The target is an EthD domain-containing protein from Chloroflexota, possibly one domain of a longer chain. Its sequence is: MIKTIALAHRKPGLTREEYSKYWLETHAPLAARLIPYVKRYVQNHFVEVPGMEYEGDGIVEMWYDDIQSWQKSRDVVMSNKELAMDAANFVKMKAGNFWVVEEHVILDKMNKK

The site is a mostly helical surface with adjoining loops, and the binder is an antibody Fv that starts as: VH: QVQLQESGPGLVKPSETLSLTCTVSGFSVNGYLLHWVRQAPGKGLEWLGVISGEKYSNYNTPFTSRLTISVDTSKNQFSLKLSSVTAADTAVYYCARMDLLYFDHWGQGTLVTVSS VL: EIVLTQSPDFQSVTPKEKVTITCRASQSIRSQLHWYQQKPDQSPKLLIKHASTPVSGIPSRFSGSGSGTDFTLTINSLEAEDAATYYCQQFIYNVATFGQGTKLEIK

Backbone model:
Amino acid sequence: MIKTIALAHRKPGLTREEYSKYWLETHAPLAARLIPYVKRYVQNHFVEVPGMEYEGDGIVEMWYDDIQSWQKSRDVVMSNKELAMDAANFVKMKAGNFWVVEEHVILDKMNKK
Amino acid sequence: QVQLQESGPGLVKPSETLSLTCTVSGFSVNGYLLHWVRQAPGKGLEWLGVISGEKYSNYNTPFTSRLTISVDTSKNQFSLKLSSVTAADTAVYYCARMDLLYFDHWGQGTLVTVSS
Amino acid sequence: EIVLTQSPDFQSVTPKEKVTITCRASQSIRSQLHWYQQKPDQSPKLLIKHASTPVSGIPSRFSGSGSGTDFTLTINSLEAEDAATYYCQQFIYNVATFGQGTKLEIK
Repeated sequence: MIKTIALAHRKPGLTREEYSKYWLETHAPLAARLIPYVKRYVQNHFVEVPGMEYEGDGIVEMWYDDIQSWQKSRDVVMSNKELAMDAANFVKMKAGNFWVVEEHVILDKMNKK
Repeated sequence: QVQLQESGPGLVKPSETLSLTCTVSGFSVNGYLLHWVRQAPGKGLEWLGVISGEKYSNYNTPFTSRLTISVDTSKNQFSLKLSSVTAADTAVYYCARMDLLYFDHWGQGTLVTVSS
Repeated sequence: EIVLTQSPDFQSVTPKEKVTITCRASQSIRSQLHWYQQKPDQSPKLLIKHASTPVSGIPSRFSGSGSGTDFTLTINSLEAEDAATYYCQQFIYNVATFGQGTKLEIK
């Protein structure tokens, strides 16, 4: 199981509220439909905590079976004009960061079946 | 500070190509969806198409065979070419910037008359 | 293609009256419906974004409501300067459409 993590920045002139609403309500359904081979897709919307300063405006996590599945997904996504054009409505272009990781779950007390 | 300005010939002969340029300032064409919209005299707004700084485009269906939208990121401009024009293409042509699915800034518009 | 149908096409109104303009989408566009005002010989001007959010600087008499397929622009106390044509607009699937327009005139 391979996981990708991406840090994104909002477009200049947007409030964080505008960015988060567009991302969750408009971009998320589009991405969930168009991104192939993804096993789990999670958006992390930053929570304001007094005294904390964040880099960027959100973190997206995606899970794939393996690196090959991710590479196939990446190739489809990079050529998808609908996704690229939608990103231009809310994301600052050529900003942020991206990681491919191996996830190790050390403790899990969340809900089971 | 954000400005869009249409430029090009105001008179075009039938069967020729209508060519317009939108010059923008206060933002980079790379970061936005950029549109052409027209309005025939006494008529409503008609969307023509959109382009991104990555040169992805989409055109209104009736225009797909005649319309080309291009972007030049180094000049901070985008352009419209509409081939084989007729009197029905006489309109005010607007360029517009999109953010969050709405048009937040428009050019002043330029009238193009198709006349022999 | 998503068709936006406005009603009425034309309305002659008295100052201080409440005016309601509707826009109906051929399929759900959630809250992604935007309203523009266009005065003669001017570019369109954004009034309401995302169905109900006024743009900064717009008079408080303008409001928007609705979601899904049915949307309303309301002018609560019409002023003479509000004589204009009003358009609704959407942009999903990378295709924009406008309603046909609603022209308001002062009696």

On one side of the site lie target K11, L14 and the helix bearing E18, Y22 and E25; on the other lies the stretch from M78 to K94. Binder residues are marked VH or VL and numbered sequentially along each chain, not by an antibody scheme. All structures and binding effects here are predicted, not measured.

Q: Is it fair to say that VH S52L with VH Y56F outperforms the starting design?

A: Yes, it is predicted to bind far better. In CDR-H2, VH S52 has no steady contact, whereas leucine rests against target A84, M85 and A88. VH F56 gives up tyrosine's hydrogen bond to the target M78 backbone, which VH K55 now supplies, and adds target S79 and N80 to its contacts with K81, A84 and M85. Better coverage of a nonpolar patch probably helps, though the credit cannot be divided. This variant becomes the working design.

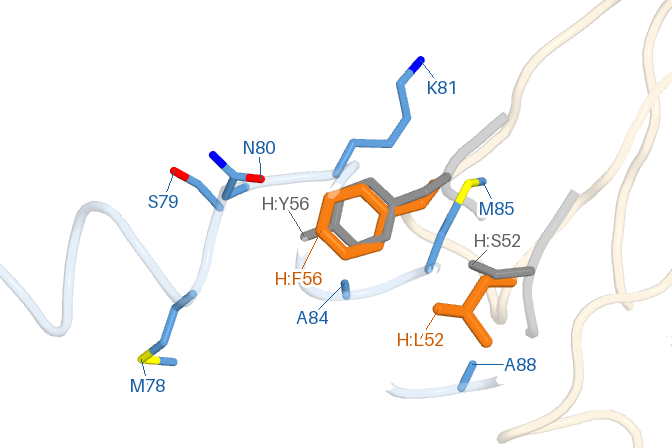
VH S52L and Y56F appear beside target M78, K81, A84, M85 and A88, with old side chains gray, new ones orange and target residues blue. Throughout, dashed lines are the polar contacts of just the one model drawn; the text counts only contacts that most of the models share.

Q: What's the verdict on VH F56L with VH L100D?

A: Unfavourable, with far weaker predicted binding. The complex cannot be modelled with confidence, so the new contacts are unknown. In the working design, VH L100 of CDR-H3 nestles against target L14, E18 and Y22. Aspartate there could repel E18, and VH L56 lacks phenylalanine's broad ring, but either explanation is conjecture.

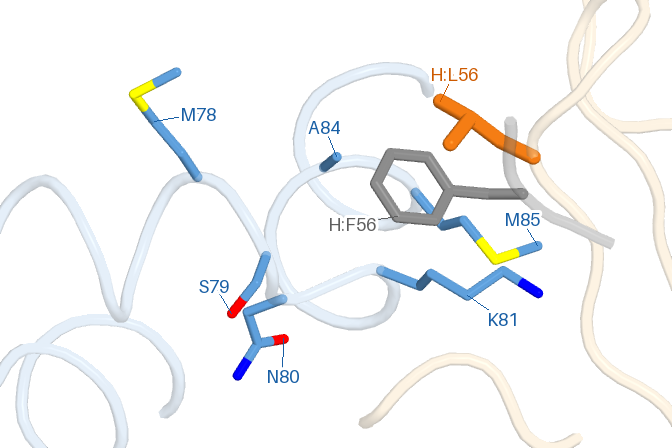
VH F56L is shown with target M78 through K81, A84 and M85.

Q: Suppose we can afford only variants that improve binding. Does VH G31D with VL S31D and Q32L qualify?

A: It qualifies; predicted binding goes up. In CDR-H1, VH D31 keeps glycine's backbone hydrogen bond to target K11 and also reaches M93. In CDR-L1, VL D31 forms a salt bridge with target K21 where serine had no steady partner, although it sits near the like charge of E25. VL L32 loses glutamine's hydrogen bond to target T26 and only grazes it. Elsewhere, VL R30 gains a salt bridge to target E25, while VH D99 loses its own to target K11. The gains apparently outweigh the losses, and all three mutations carry forward.

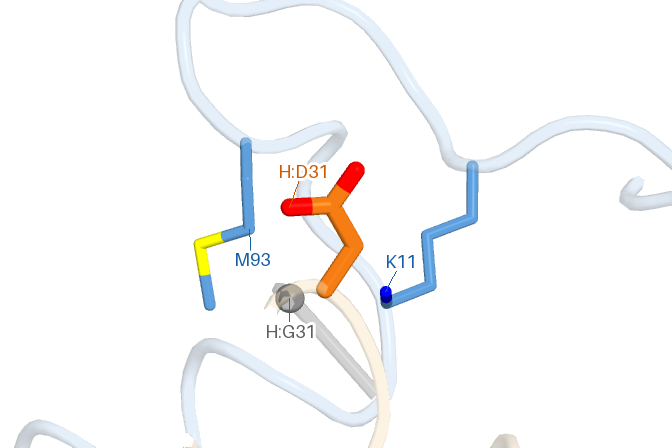
VH G31D is shown with target K11 and M93.

Q: Would VH F56Q, D99S and L100Q together be worth keeping?

A: No, predicted binding declines sharply. VH Q56 retains only target K81 from phenylalanine's wide footprint. VH S99 leaves target K11 and merely brushes L14 and N89. VH Q100 still meets target L14, Y22 and N89, but trades packing against E18 for a bond to its backbone. Lost packing is a plausible cause, though this step isolates no position.

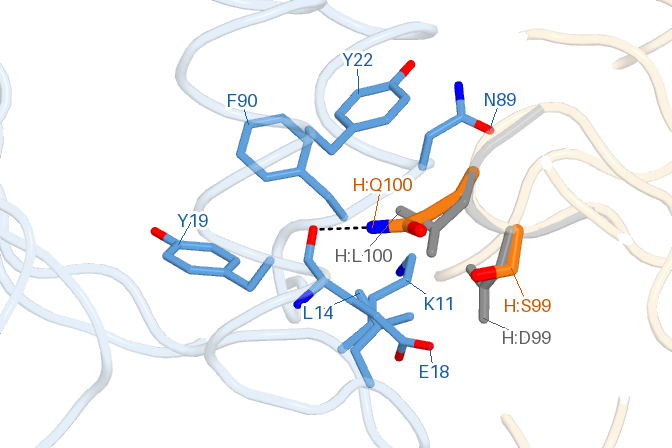
VH L100Q and D99S are shown among target K11, L14, E18, Y22 and N89.

Q: Does VH L101Q outperform the working design?

A: No, predicted performance is on par. This CDR-H3 leucine lies against target Y22 and N89. Glutamine keeps the Y22 contact and the backbone bond to N89, loses the N89 packing, and adds a hydrogen bond to Y22. The salt bridge from VH D99 to target K11 also returns. The exchange seems even, and leucine stays.

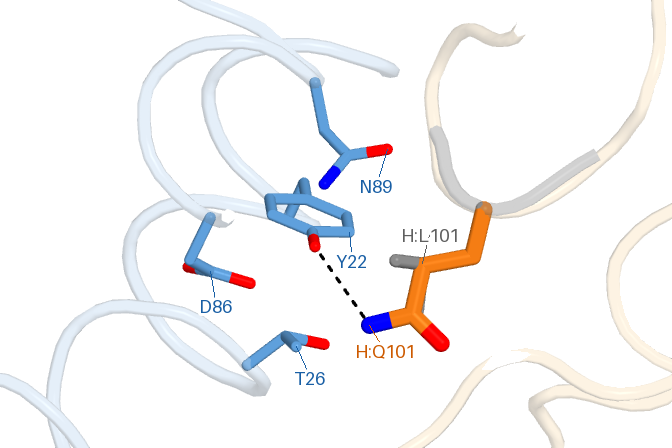
VH L101Q is shown with target Y22, T26, D86 and N89.

Q: What's the verdict on VH D99V?

A: Favourable: predicted binding improves. In the working design, this CDR-H3 aspartate touches target K11 without a salt bridge. Valine settles against target L14 instead, and VH D31 gains a salt bridge to target K94. An unpaired charge is costly to bury, so a nonpolar side chain probably suits this spot better. The working design takes on VH V99.

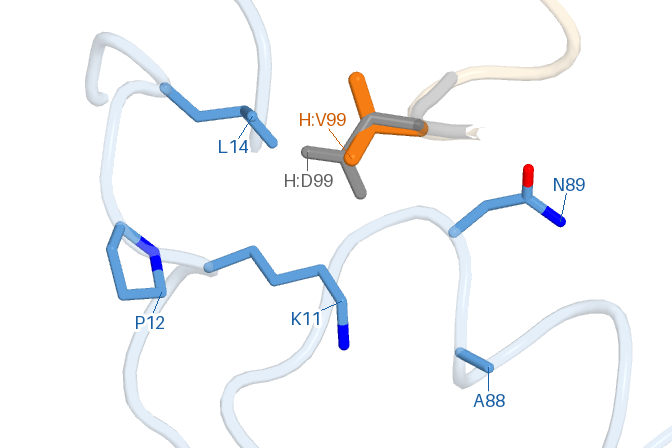
VH D99V is shown with target K11, P12, L14, A88 and N89.

Q: If only improvements earn a place, does VH Y32K with VH S57K get one?

A: It doesn't; computed binding falls steeply. VH K32 still lies against target K11, as tyrosine did, and VH K57 preserves serine's backbone bond to target K81. However, the salt bridges from VH D31 to target K94 and VL R30 to target E25 disappear, as does VH F56's contact with target N80. Each new lysine neighbours a target lysine, so repulsion may contribute.

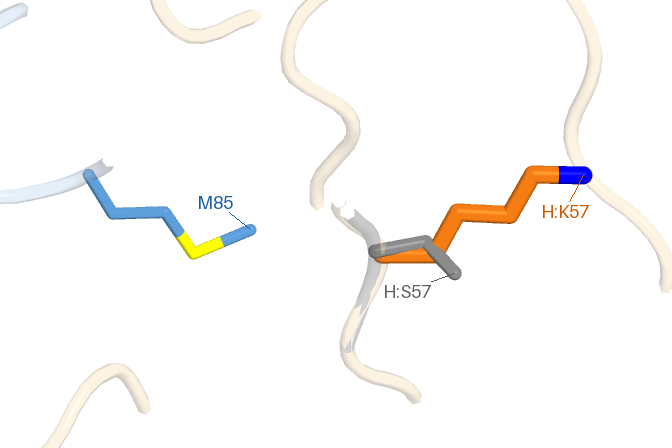
VH S57K is shown with target M85.

Q: If we adopt VH F56H and V99I, are they worth keeping?

A: Not especially; predicted binding barely changes. VH H56 holds target K81, A84 and M85 but lets go of S79 and N80. VH I99 keeps target L14 and adds K11. One position still has a flat ring and the other a branched hydrocarbon, so both may be tolerated, or their effects may cancel. Neither is retained.

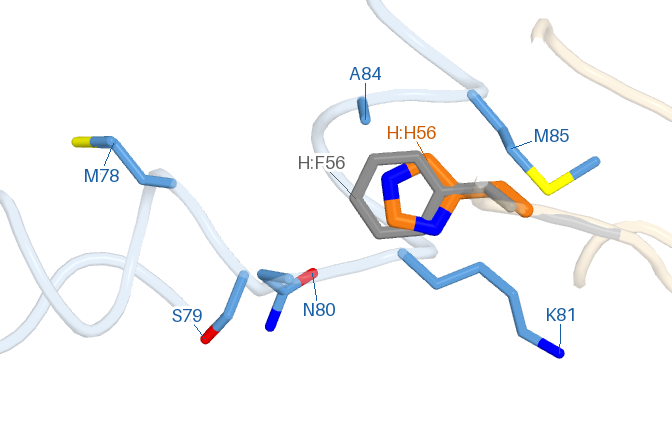
VH F56H is shown with target S79, N80, K81, A84 and M85.

Q: Can we say that VH L52D beats the working design?

A: No, it is predicted to underperform. Leucine spans target A84, M85 and A88, whereas aspartate reaches only M85. Alanine and methionine side chains offer a carboxylate no charged partner, so this single mutation suggests that the patch prefers nonpolar cover.

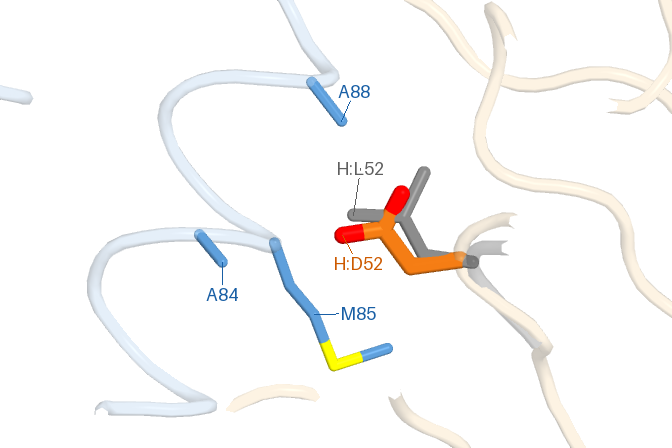
VH L52D is shown with target A84, M85 and A88.

Q: How should we judge VH S57I?

A: Neutral, with predicted binding about unchanged. This CDR-H2 residue bonds to target K81 through its backbone, which isoleucine does just as serine did. The hydroxyl appears dispensable, but the swap brings no advantage and serine remains.

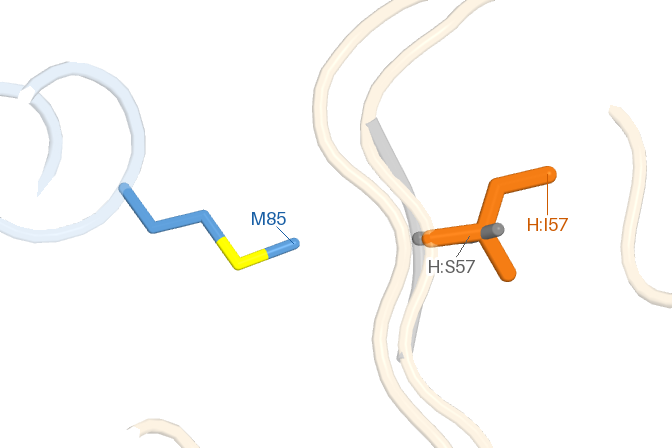
VH S57I is shown with target M85.

Q: On a budget reserved for better binders, does VH S28T with VL R30K qualify?

A: It doesn't; modelled binding is flat. Neither residue at VH 28, in CDR-H1, steadily touches the target. VL K30 keeps the hydrogen bond to the target E25 backbone, but loses arginine's packing and salt bridge there, along with its bond to T26. VH L52 picks up target M93. The arginine's contacts may be worth less than they look, and the working design stands.

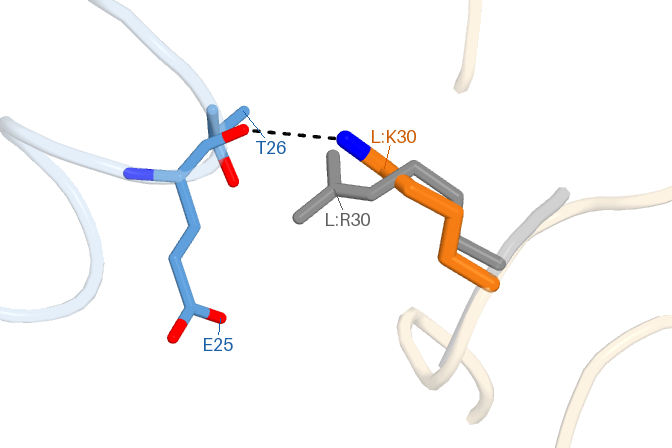
VL R30K is shown with target E25 and T26.

Q: Would it pay to adopt VH N30G, VH L101M and VL R30Y?

A: Not really; expected binding hardly moves. VH G30 gives up only a glancing contact with target K94. VH M101 retains target Y22 and the backbone bond to N89, though not the packing against N89. VL Y30 loses all of arginine's contacts with target E25 and T26, again suggesting that they contribute little. None carries forward.

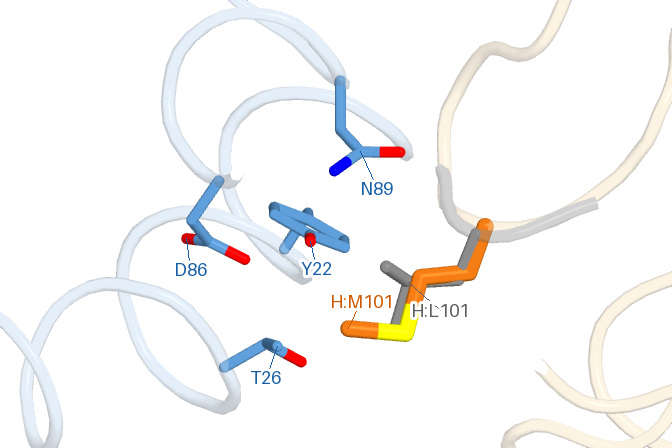
VH L101M is shown with target Y22, T26, D86 and N89.

Q: Is it true that VH Y32V, L100P and Y102R together outperform the working design?

A: No, they are predicted to bind far worse. VH P100 touches target L14 and N89, but loses leucine's packing against E18 and Y22 and its backbone bonds to N89. Proline has no amide hydrogen to donate and restricts the loop's shape, making it a likely contributor. Yet VH V32 also scarcely reaches target K11, and VH R102 drops tyrosine's faint contact with target E18. VH D31 loses target M93 and K94, and VH V99 loses target L14. A new bond from VL N94 to the target E82 backbone evidently cannot compensate.

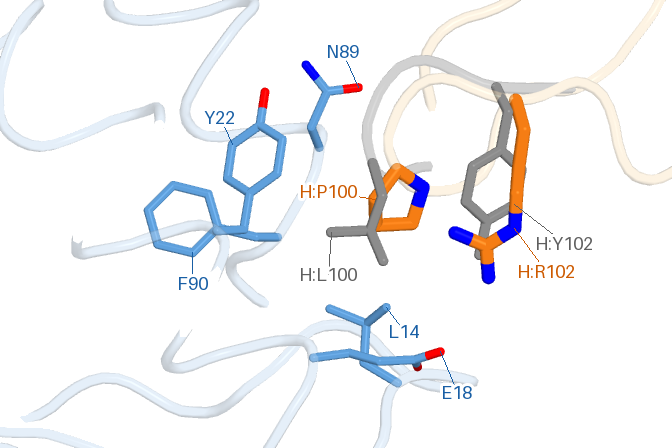
VH L100P and Y102R are shown among target L14, E18, Y22, N89 and F90.

Q: What's the verdict on VH L52D, F56I and L101N?

A: Unfavourable, with much weaker computed binding. VH D52 loses target A88 and only skims A84 and M85, while VH I56 keeps just target K81 and M85. VH N101 adds hydrogen bonds to target Y22 and N89 but no longer packs against N89. VH D31 parts from target M93 and K94, and VH S57 loses its bond to target K81. Uncovering the nonpolar patch probably hurts, consistent with the earlier step testing VH L52D alone.

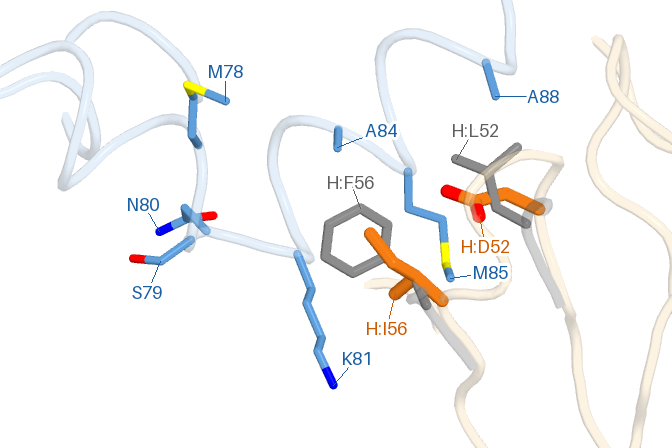
VH F56I and L52D are shown with target K81, A84, M85 and A88.

Q: If we pay only for stronger binding, does VL N94G make the cut?

A: It doesn't; predicted binding stays level. This CDR-L3 asparagine leans on target M85, whereas glycine makes no steady contact. VH N58 gains a hydrogen bond to target K81, so the loss may be either minor or offset. Asparagine stays.

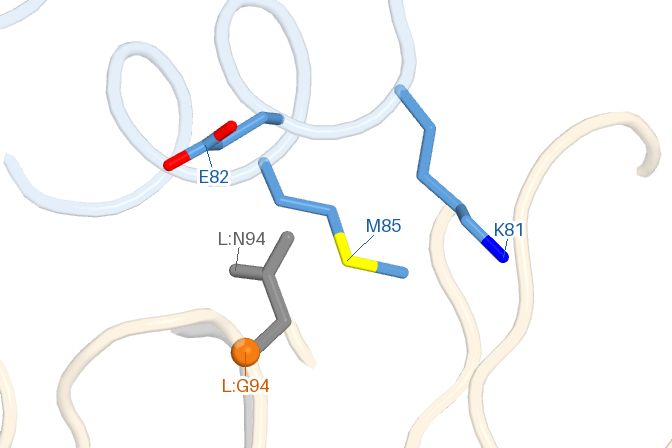
VL N94G is shown with target K81, E82 and M85.

Q: Would VH M98Y be worth keeping for binding?

A: No, modelled binding declines greatly. Methionine and tyrosine both make only slight contact with target N89, and VH L101 loses its packing against that residue. These contacts do not explain so large a drop. Perhaps the bulky ring disturbs the shape of CDR-H3.

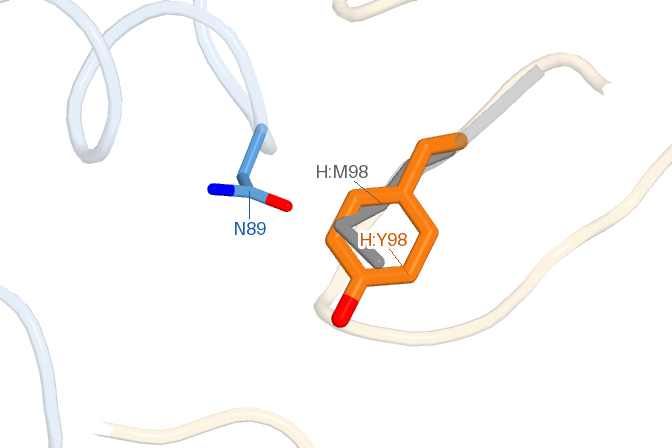
VH M98Y is shown with target N89.

The best design overall carries VH G31D, S52L, Y56F and D99V with VL S31D and Q32L. It has a confidently modelled interface and is predicted to bind far better than the start. Its sequence is: VH: QVQLQESGPGLVKPSETLSLTCTVSGFSVNDYLLHWVRQAPGKGLEWLGVILGEKFSNYNTPFTSRLTISVDTSKNQFSLKLSSVTAADTAVYYCARMVLLYFDHWGQGTLVTVSS VL: EIVLTQSPDFQSVTPKEKVTITCRASQSIRDLLHWYQQKPDQSPKLLIKHASTPVSGIPSRFSGSGSGTDFTLTINSLEAEDAATYYCQQFIYNVATFGQGTKLEIK

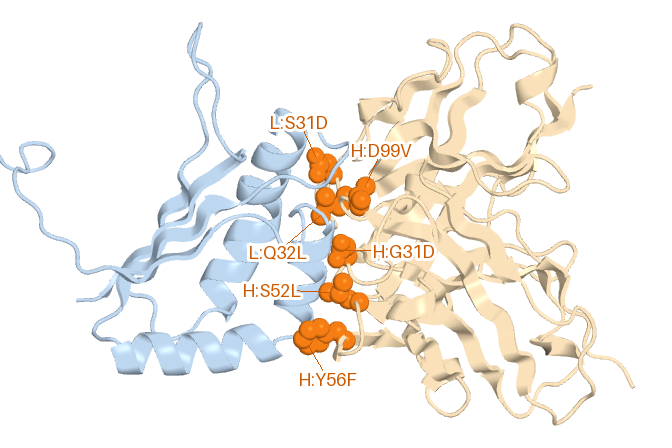
The whole final complex shows the target in pale blue, the binder in pale orange, and side chains that differ from the start as orange spheres.

So what does this target want? The predictions favour nonpolar cover on two patches. Around target A84, M85 and A88, that means leucine at VH 52 and a ring such as phenylalanine at VH 56, alongside the unvaried VH L33 and V50. Around target L14 and Y22, it means valine or perhaps isoleucine at VH 99 and leucine at VH 100, with the backbones of VH 100 and 101 bonded to target N89. At the rim, aspartates at VH 31 and VL 31 pair with target K94 and K21, although their benefit is seen only in combination with VL L32. VH 57, VH 101, VL 30 and VL 94 leave some room for variation.

The predictions disfavour aspartate at VH 52 and tyrosine in place of VH M98. Less certainly, because these mutations come in groups, they argue against removing the ring at VH 56, putting proline or a polar residue at VH 100, and placing lysines at VH 32 and 57 beside the target's own.